Nanobody variants against a Hyphomicrobiales DUF1834 family protein

The starting design was a 123-residue nanobody (VHH) that could not be placed with confidence anywhere on its target, a DUF1834 family protein from Hyphomicrobiales. All structures and binding outcomes described here were predicted by computation, and none was measured.

The target sequence, which may be a single domain of the protein: MSHNIIISDELFSRLQARAVPLVDTIESVITRILDGDTGDKIDSTPEGYRLFDPASPPNLGHTSVLSATVDGQLLKSADTFWNSIIVAMIRVLAARGMSAKDIDATLPSNSAVGQKSGNGYKFIKEAGVSIQGLDANNAWRTIFLLSTVANISVDVKFKWQNKEGAQMPGVIGAFIIPPEQRKVA

The starting nanobody: EVQLVESGGGLVQAGGSLRLSCAASGFTFRFFGMGWYRQAPGKQRVVVASIVSPGYIRYSNSVKGRFTISRDNAKNTVYLQMNSLKPEDTAVYYCAKRSIKDFFSGAENADYWGQGTQVTVSS

A model of the two together, with the target as the first chain:
């Protein structure tokens, strides 16, 4: 059974700003936000999560990101989406002095140097590149790639929705990629 | 400027093994894909193996299961371990620098090539 609600233009715009075009619906955005909010009952701990091999991930269809730390920086709760992790990693590359051209060359084929609009592209001002939104599986492949290529630590907790088609409904999973041992040239 | 220097080639009997190395400089090694290509006499240069990271490796069908590509980002070096060598593996082997984008697009192009190292497999 579905329900209809009326929301303000401003609230709709805030929800839309968090949507990955051509991937998200407003319902999927709301679901992801609510799945990140465990409510006021906080006696649950991460001991319930299952640790997965980052190099051999499960099917991430129907998952939501619960929390993410990129290069030692915890992402804000408003940025707990698979694609937001990629954006954070690209900002790390830019902060390390990589040019927009080199960042684009490091990304899969769904990126461009400079501002590009339409077809799900979003511009990352700090890096000078635009990226197209990805589904969870392709997003993790990109995150894992960038983590290994650029030595960027990642700690992601995520949950399968209680939904037909989810590989492990209700299960909380984790990917943890620590920083490489300090052994510089 | 980009420099790619291959080593480890030589003459080996069929069934034998060789390990090729490629020392890279002039670019931030870990941000790029690397590949091994070969050119047999009278033939075009073709991709043998390509690597971005341990989870992103491709082999041509002719070498799958016999050759292993790897890289060491601390040493700016890419390797090709060649086992169970056959006379048809005889070629000049080239190290190549590739964009990560090219790895995922399936393009066979490379940005830069090394000088090559000869591998000769006798019967």
């Amino acid at each position: 059974m579905s329900h209809n609600i009326i929301i303000s233009d401003e609230l709709f715009s805030r929800l839309q700003a968090r949507a990955v075009p051509l991937v998200d619906t407003i319902e999927s955005v709301i679901t992801r936000i609510l799945d990140g909010d465990t409510g006021d009952k906080i006696d649950s701990t991460p001991e319930g999560y299952r640790l997965f091999d980052p190099a051999s991930p499960p099917n991430l269809g129907h998952t939501s990101v619960l929390s993410a730390t990129v290069d030692g920086q915890l992402l804000k709760s408003a940025d707990t989406f698979w694609n937001s992790i990629i954006v954070a990693m690209i900002r790390v590359l830019a902060a390390r002095g990589m040019s927009a051209k080199d960042i684009d060359a490091t990304l899969p084929s769904n990126s461009a140097v400079g501002q590009k609009s339409g077809n799900g592209y979003k511009f990352i001002k700090e890096a000078g590149v635009s990226i197209q939104g990805l589904d969870a599986n392709n997003a993790w492949r990109t995150i894992f790639l960038l983590s290994t290529v650029a030595n960027i630590s990642v700690d992601v907790k995520f949950k399968w929705q209680n939904k037909e088609g989810a590989q492990m409904p209700g299960v909380i999973g984790a990917f943890i990629i620590p920083p490489e041992q300090r052994k510089v040239a | 400027e980009v420099q790619l220097v291959e080593s480890g080639g030589g003459l080996v009997q069929a069934g034998g093994s060789l390990r090729l190395s490629c020392a890279a400089s002039g670019f931030t090694f870990r941000f790029f894909g690397m590949g091994w290509y070969r050119q047999a006499p009278g033939k075009q240069r073709v991709v043998v193996a390509s690597i971005v990271s341990p989870g992103y490796i491709r082999y041509s069908n002719s070498v799958k299961g016999r050759f292993t590509i790897s890289r060491d980002n601390a040493k700016n070096t890419v390797y090709l371990q060649m086992n169970s060598l056959k006379p048809e593996d005889t070629a000049v082997y080239y190290c190549a620098k590739r964009s990560i984008k090219d790895f995922f697009s399936g393009a066979e192009n490379a940005d830069y090539w090394g000088q090559g190292t000869q591998v000769t497999v006798s019967s």

Residues are numbered sequentially along each chain, without an antibody numbering scheme. Each design made one edit to the working design, meaning the best variant up to that point, and was compared with it.

Design 1. I100R, in the binder's CDR3, was expected to hurt. It replaced a branched hydrophobic side chain with a long, positively charged one. Neither version had a reliable position on the target, so no contact could explain the difference, and the start remained the working design.

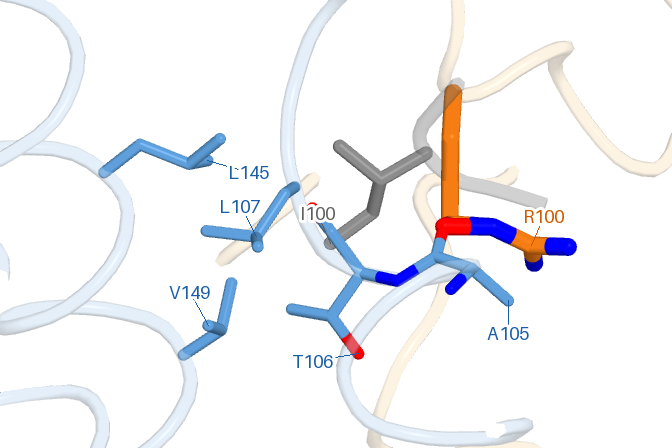
Close-up of I100R, with the old side chain in gray, the new one in orange, and target residues Ala105, Thr106, Leu107, Leu145 and Val149 in blue. Only one of the repeated predictions is pictured each time, with dashes for its possible hydrogen bonds; the discussion ignores those that don't recur across predictions.

Design 2. With R30W, in CDR1, predicted affinity fell. A flexible, charged side chain gave way to a bulky aromatic one, but the binder's placement was uncertain both before and after, leaving the cause open. The binder kept Arg30.

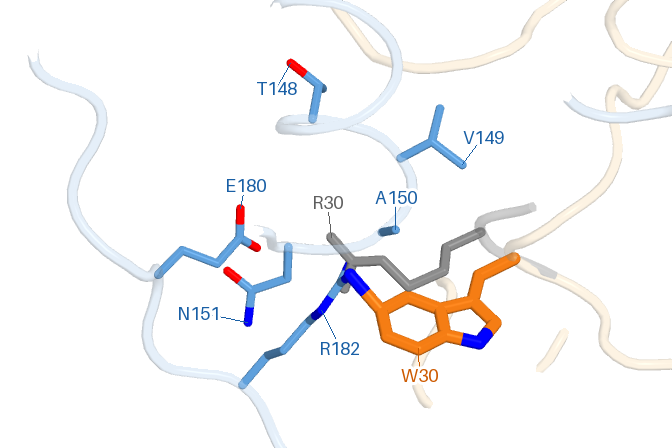
R30W with target residues Thr148, Val149, Ala150, Asn151, Glu180 and Arg182.

Design 3. G55I, in CDR2, left predicted affinity about the same. The isoleucine rested against Phe144 on a target helix, whereas the glycine version had no dependable placement. This hydrophobic contact brought no evident gain, and the edit was not carried forward.

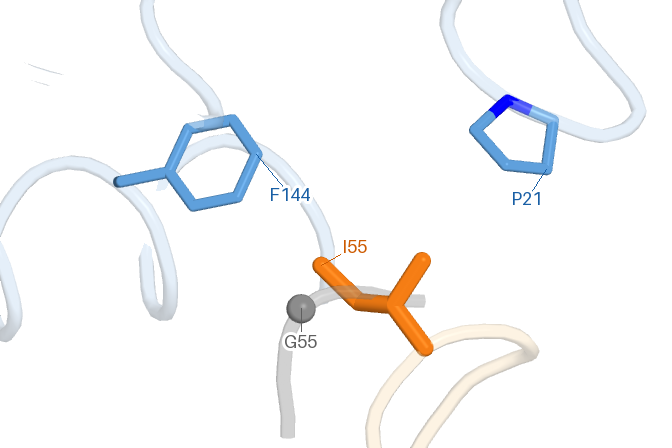
G55I with target residues Pro21 and Phe144.

Design 4. F31Y, in CDR1, was expected to help greatly. The binder, poorly placed with Phe31, now took up a defined position. Its Tyr31 hydrogen-bonded to target Arg96, packed against target Met98 and Ala150, and made a backbone hydrogen bond to target Thr106. Tyrosine differs from phenylalanine only by a hydroxyl, so that group probably supplied a polar anchor while the ring covered nonpolar surface. This became the working design.

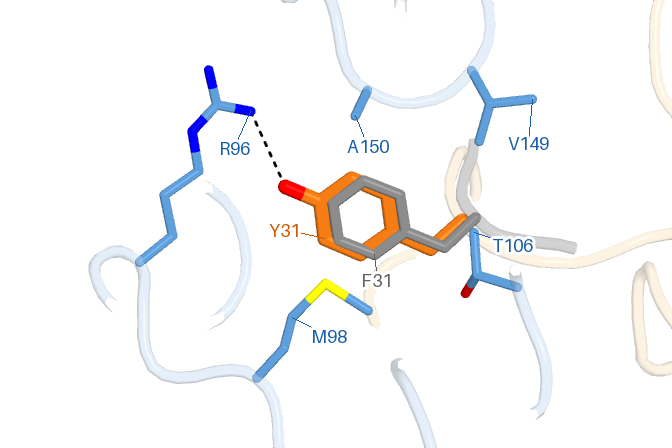
F31Y with target residues Arg96, Met98, Thr106, Val149 and Ala150.

Design 5. Y31R was expected to give a much weaker binder. The defined placement disappeared, and with it the tyrosine's contacts to target Arg96, Met98, Thr106 and Ala150. Arginine has no aromatic ring and would bring a positive charge near target Arg96, either of which could have contributed. Tyr31 stayed.

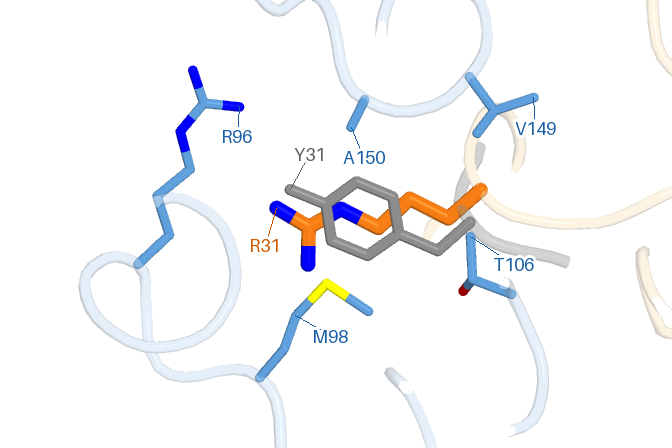
Y31R with target residues Arg96, Met98, Thr106, Val149 and Ala150.

Design 6. Predicted affinity fell with I100Y, in CDR3. Binder Ile100 had made a backbone-to-backbone hydrogen bond with target Ala105 and lain against Thr106 and Val149. The tyrosine touched target Thr106, Pro108 and Leu145 but lacked that bond. Although binder Phe32 and Lys101 gained contacts, Arg30 lost its hydrogen bond to target Thr148, Tyr31 lost its bond to target Arg96, and Tyr56 came away from target Leu145. The larger ring appeared to shift the wider interface, and Ile100 was kept.

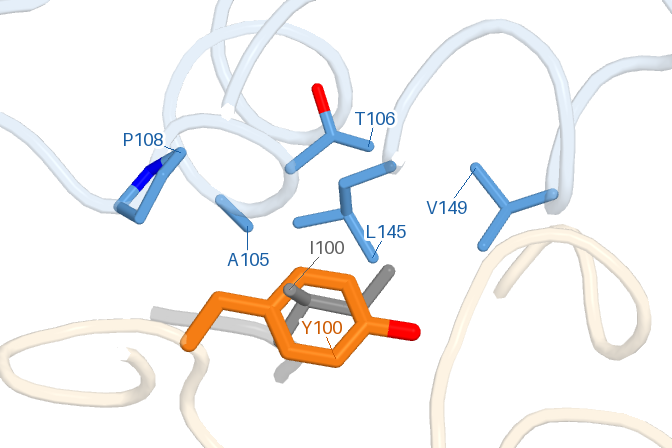
I100Y with target residues Ala105, Thr106, Pro108, Leu145 and Val149.

Design 7. S99N, in CDR3, was expected neither to help nor to hurt. Serine and asparagine both sat against target Ala105, which suggested room for a slightly larger polar side chain but no reward for one. The working design retained Ser99.

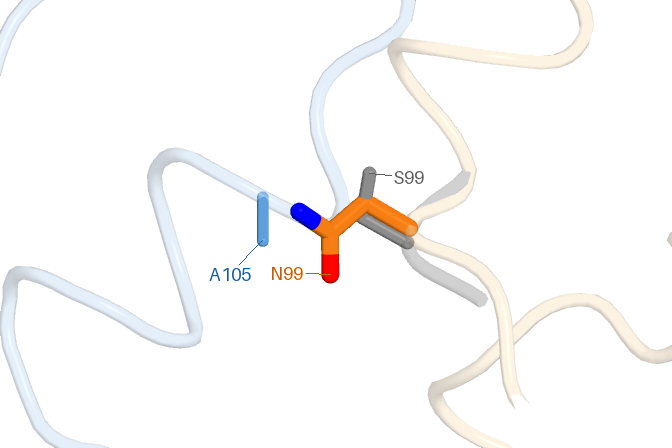
S99N with target residue Ala105.

Design 8. With K101N, in CDR3, predicted affinity fell sharply. Binder Lys101 had packed against target Asp104 and formed a salt bridge with it. It had also paired backbones with target Ala105 and hydrogen-bonded to both the backbone and side chain of target Ser111. The asparagine variant could not be placed reliably, probably because a short, neutral side chain offered neither the reach nor the charge of lysine. The edit was dropped.

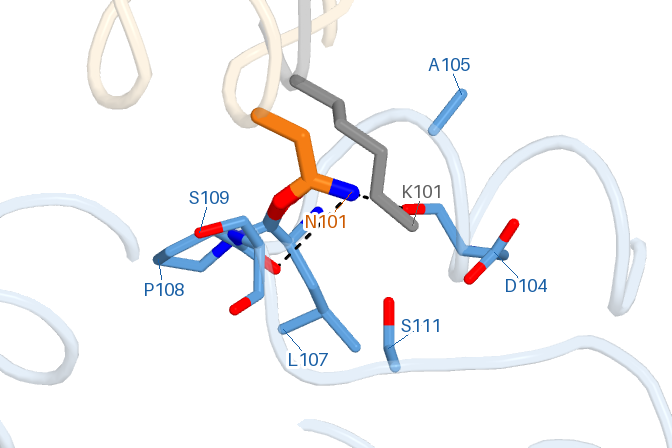
K101N with target residues Asp104, Ala105, Leu107, Pro108, Ser109 and Ser111.

Design 9. S53A, in CDR2, was expected to give a stronger binder. Both side chains only grazed target Thr148, so the contacts did not explain the gain. Removing a hydroxyl that had no bonding partner on the target may have suited the loop or the interface edge. Ala53 joined Tyr31 in the working design.

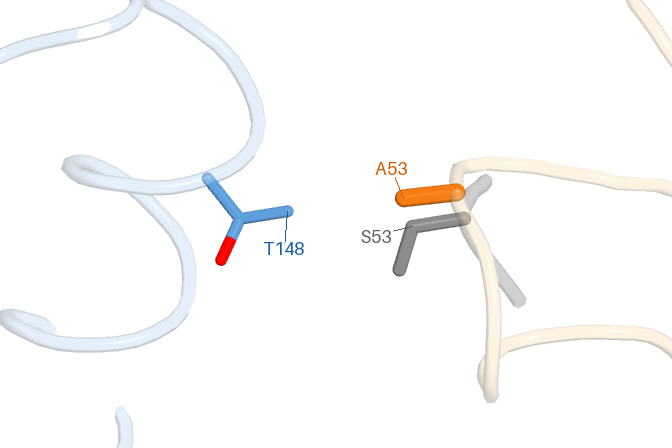
S53A with target residue Thr148.

Design 10. Predicted affinity held roughly steady with F104L, in CDR3. Binder Phe104 had covered target Pro108 and Leu145. Leucine reached only Leu145, while binder Lys101 gained a hydrogen bond to the Pro108 backbone. A hydrophobic side chain seemed sufficient here without being aromatic, but the working design kept Phe104.

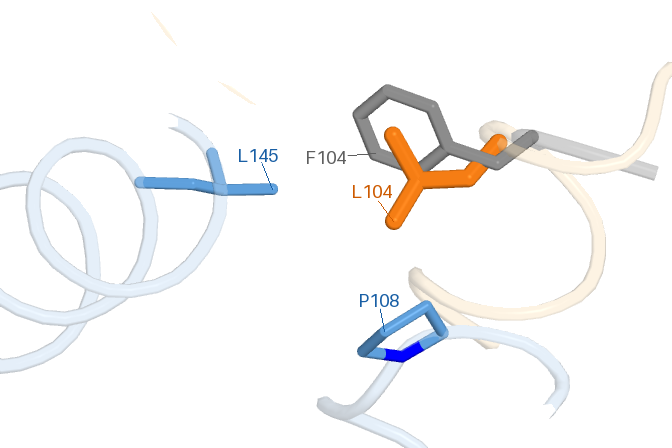
F104L with target residues Pro108 and Leu145.

Design 11. R30F, in CDR1, was expected to hurt badly. Binder Arg30 had hydrogen-bonded to the backbone of target Thr148 and Val149, lain against Asn151 and formed a salt bridge with Glu180. With phenylalanine, the binder no longer had a clear position. Backbone carbonyls near a helix end and an acidic neighbour suit a positively charged hydrogen-bond donor, which likely explained why a nonpolar ring could not substitute. Arg30 stayed.

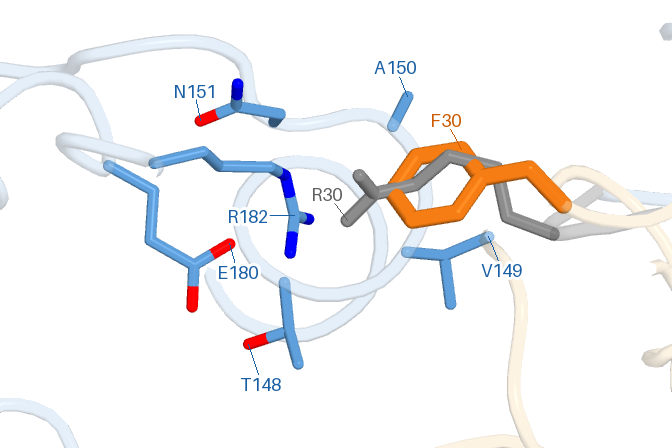
R30F with target residues Thr148, Val149, Ala150, Asn151, Glu180 and Arg182.

Design 12. The F32G variant, edited in CDR1, was expected to be a far weaker binder. The Phe32 ring had rested on target Asp102, whereas glycine made no consistent contact with the target. A new hydrogen bond from binder Lys101 to the backbone of target Leu107 did not compensate. Besides removing the ring, glycine may have loosened the loop that presents Arg30 and Tyr31. Phe32 was retained.

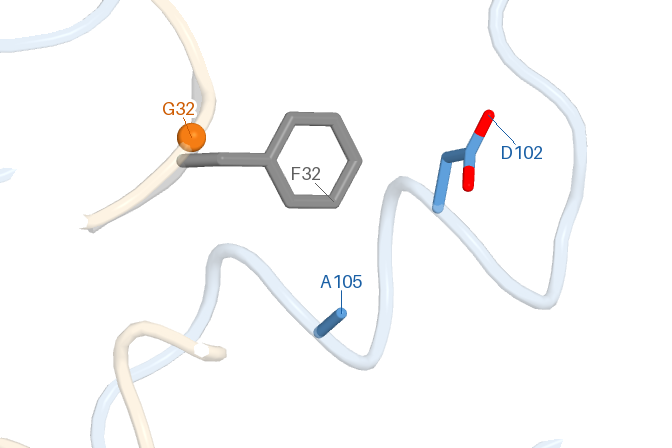
F32G with target residues Asp102 and Ala105.

Design 13. With I100V, in CDR3, predicted affinity rose. Valine preserved the backbone pairing with target Ala105 and the contact with Thr106, while giving up the contact with Val149. No new interaction accounted for the gain. Since the larger arginine and tyrosine had both fared worse than isoleucine, a compact side chain may simply have fitted better beside the target backbone. Val100 was carried forward with Tyr31 and Ala53.

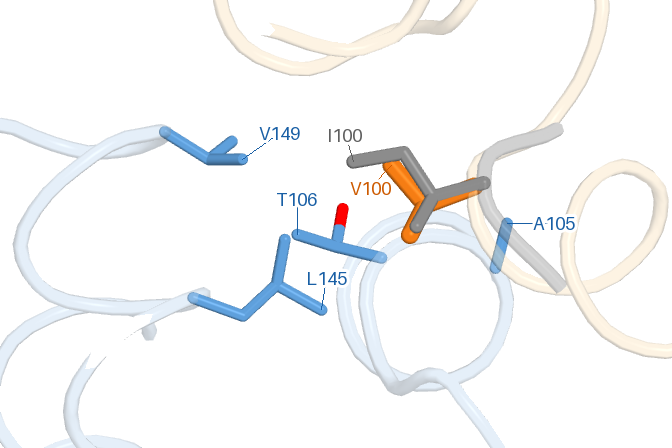
I100V with target residues Ala105, Thr106, Leu145 and Val149.

Design 14. D102N, in the binder's CDR3, was expected to hurt. The aspartate had no persistent target contact, while the asparagine made a backbone-to-backbone hydrogen bond with target Pro108. Binder Tyr56, Val100 and Phe104 also picked up contacts with target Phe144, Pro108 and Arg141, respectively. In CDR1, however, Tyr31 lost its backbone hydrogen bond to target Thr106, and Phe32 left target Asp102. These losses may have outweighed the gains, and the binder kept its aspartate.

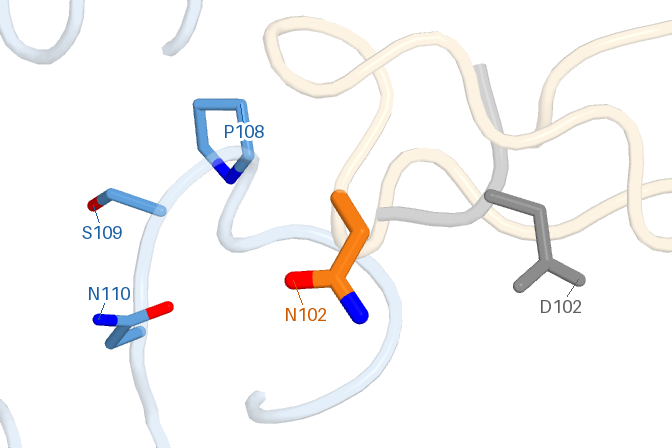
D102N, with the old binder laid onto the new pose, beside target residues Pro108, Ser109 and Asn110.

Design 15. Y56F, in CDR2, lowered predicted affinity. Binder Tyr56 had leaned on target Leu145, and phenylalanine touched both Leu145 and Phe144. Meanwhile, binder Lys101 exchanged its hydrogen bond to the backbone of target Ser111 for one to the backbone of Leu107. The tyrosine hydroxyl had shown no bond to the target, so the contacts gave no clear reason for the decline. Tyr56 stayed.

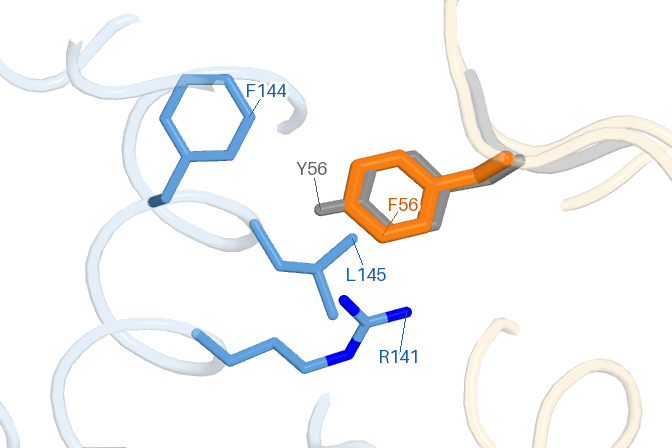
Y56F with target residues Arg141, Phe144 and Leu145.

Design 16. Predicted affinity fell steeply with S99W, in CDR3. Tryptophan touched target Ala105 as serine had, but binder Lys101 lost its hydrogen bond to the backbone of target Ser111. Given that asparagine had been tolerated, the likely problem was bulk, with the indole disturbing how CDR3 lay on the target. The edit was set aside.

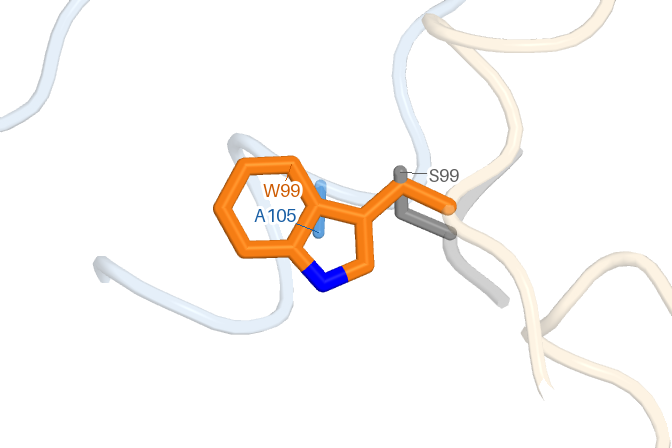
S99W with target residue Ala105.

Design 17. R30Q, in CDR1, was expected to give a much weaker binder. Glutamine merely brushed target Val149 and Ala150, giving up arginine's bonds to the Thr148 and Val149 backbone, its contact with Asn151 and its salt bridge with Glu180. Binder Lys101 also lost its bond to the backbone of target Ser111. Polarity alone seemed insufficient without arginine's length and charge, and Arg30 was kept.

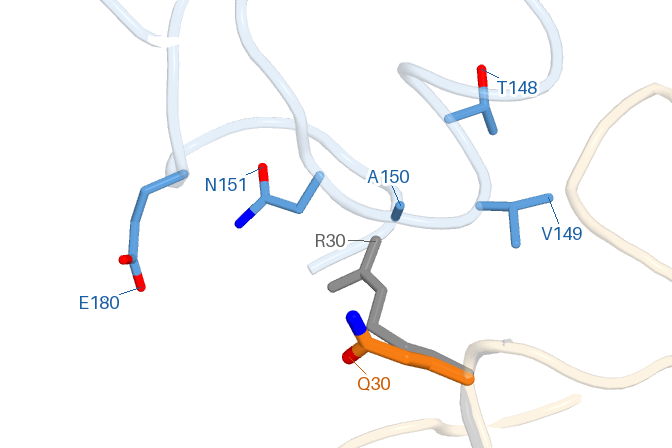
R30Q with target residues Thr148, Val149, Ala150, Asn151 and Glu180.

Design 18. Y31W, in CDR1, was expected to hurt severely. Tryptophan still met target Met98 but lacked tyrosine's hydrogen bonds to Arg96 and Thr106 and its contact with Ala150. Binder Lys101 also moved a hydrogen bond from the backbone of target Ser111 to that of Leu107. Together with the phenylalanine and arginine variants, this suggested that the site needed both tyrosine's ring size and its hydroxyl. Tyr31 remained.

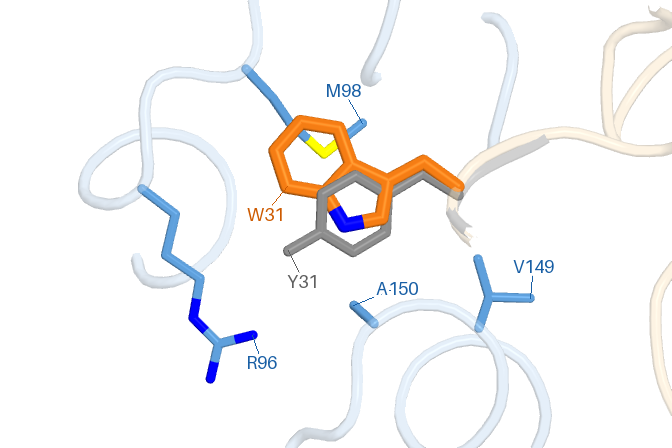
Y31W, with the old binder laid onto the new pose, beside target residues Arg96, Met98, Val149 and Ala150.

The best overall was design 13, carrying F31Y+S53A+I100V. It was expected to be a far stronger binder than the start, and its interface was predicted with confidence.

Its sequence: EVQLVESGGGLVQAGGSLRLSCAASGFTFRYFGMGWYRQAPGKQRVVVASIVAPGYIRYSNSVKGRFTISRDNAKNTVYLQMNSLKPEDTAVYYCAKRSVKDFFSGAENADYWGQGTQVTVSS

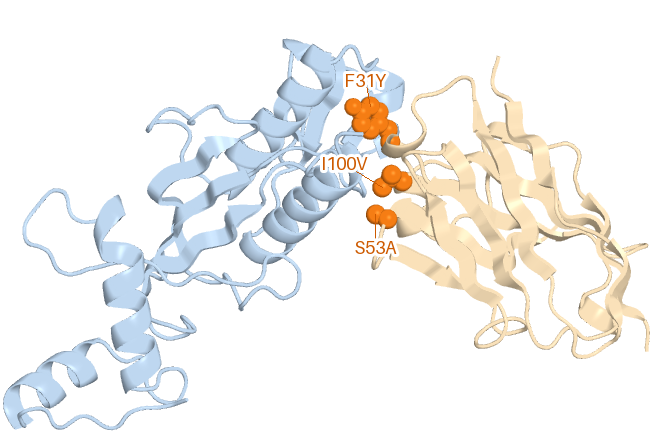
The whole final complex, with the target in pale blue, the binder in pale orange and the side chains that differ from the start as orange spheres.

Against this target, the predictions favored an interface carried by CDR1 and CDR3. In CDR1, they favored arginine at position 30, reaching target Glu180 and the Thr148 and Val149 backbone, and tyrosine at 31, bonding to target Arg96 while packing against Met98 and Ala150. Phenylalanine at 32, resting on target Asp102, was strongly preferred to glycine. In CDR3, they favored a small polar residue at 99, a compact valine at 100 with its backbone paired to target Ala105, and lysine at 101 to engage target Asp104 and Ser111.

Around that core, the predictions preferred alanine to serine at binder position 53, tyrosine to phenylalanine at 56 and aspartate to asparagine at 102, and they accepted phenylalanine or leucine at 104 against target Leu145. They disfavored neutral replacements for binder Arg30 or Lys101, every tested alternative to Tyr31, and bulky side chains at 99 or 100, even when an edit brought new contacts elsewhere.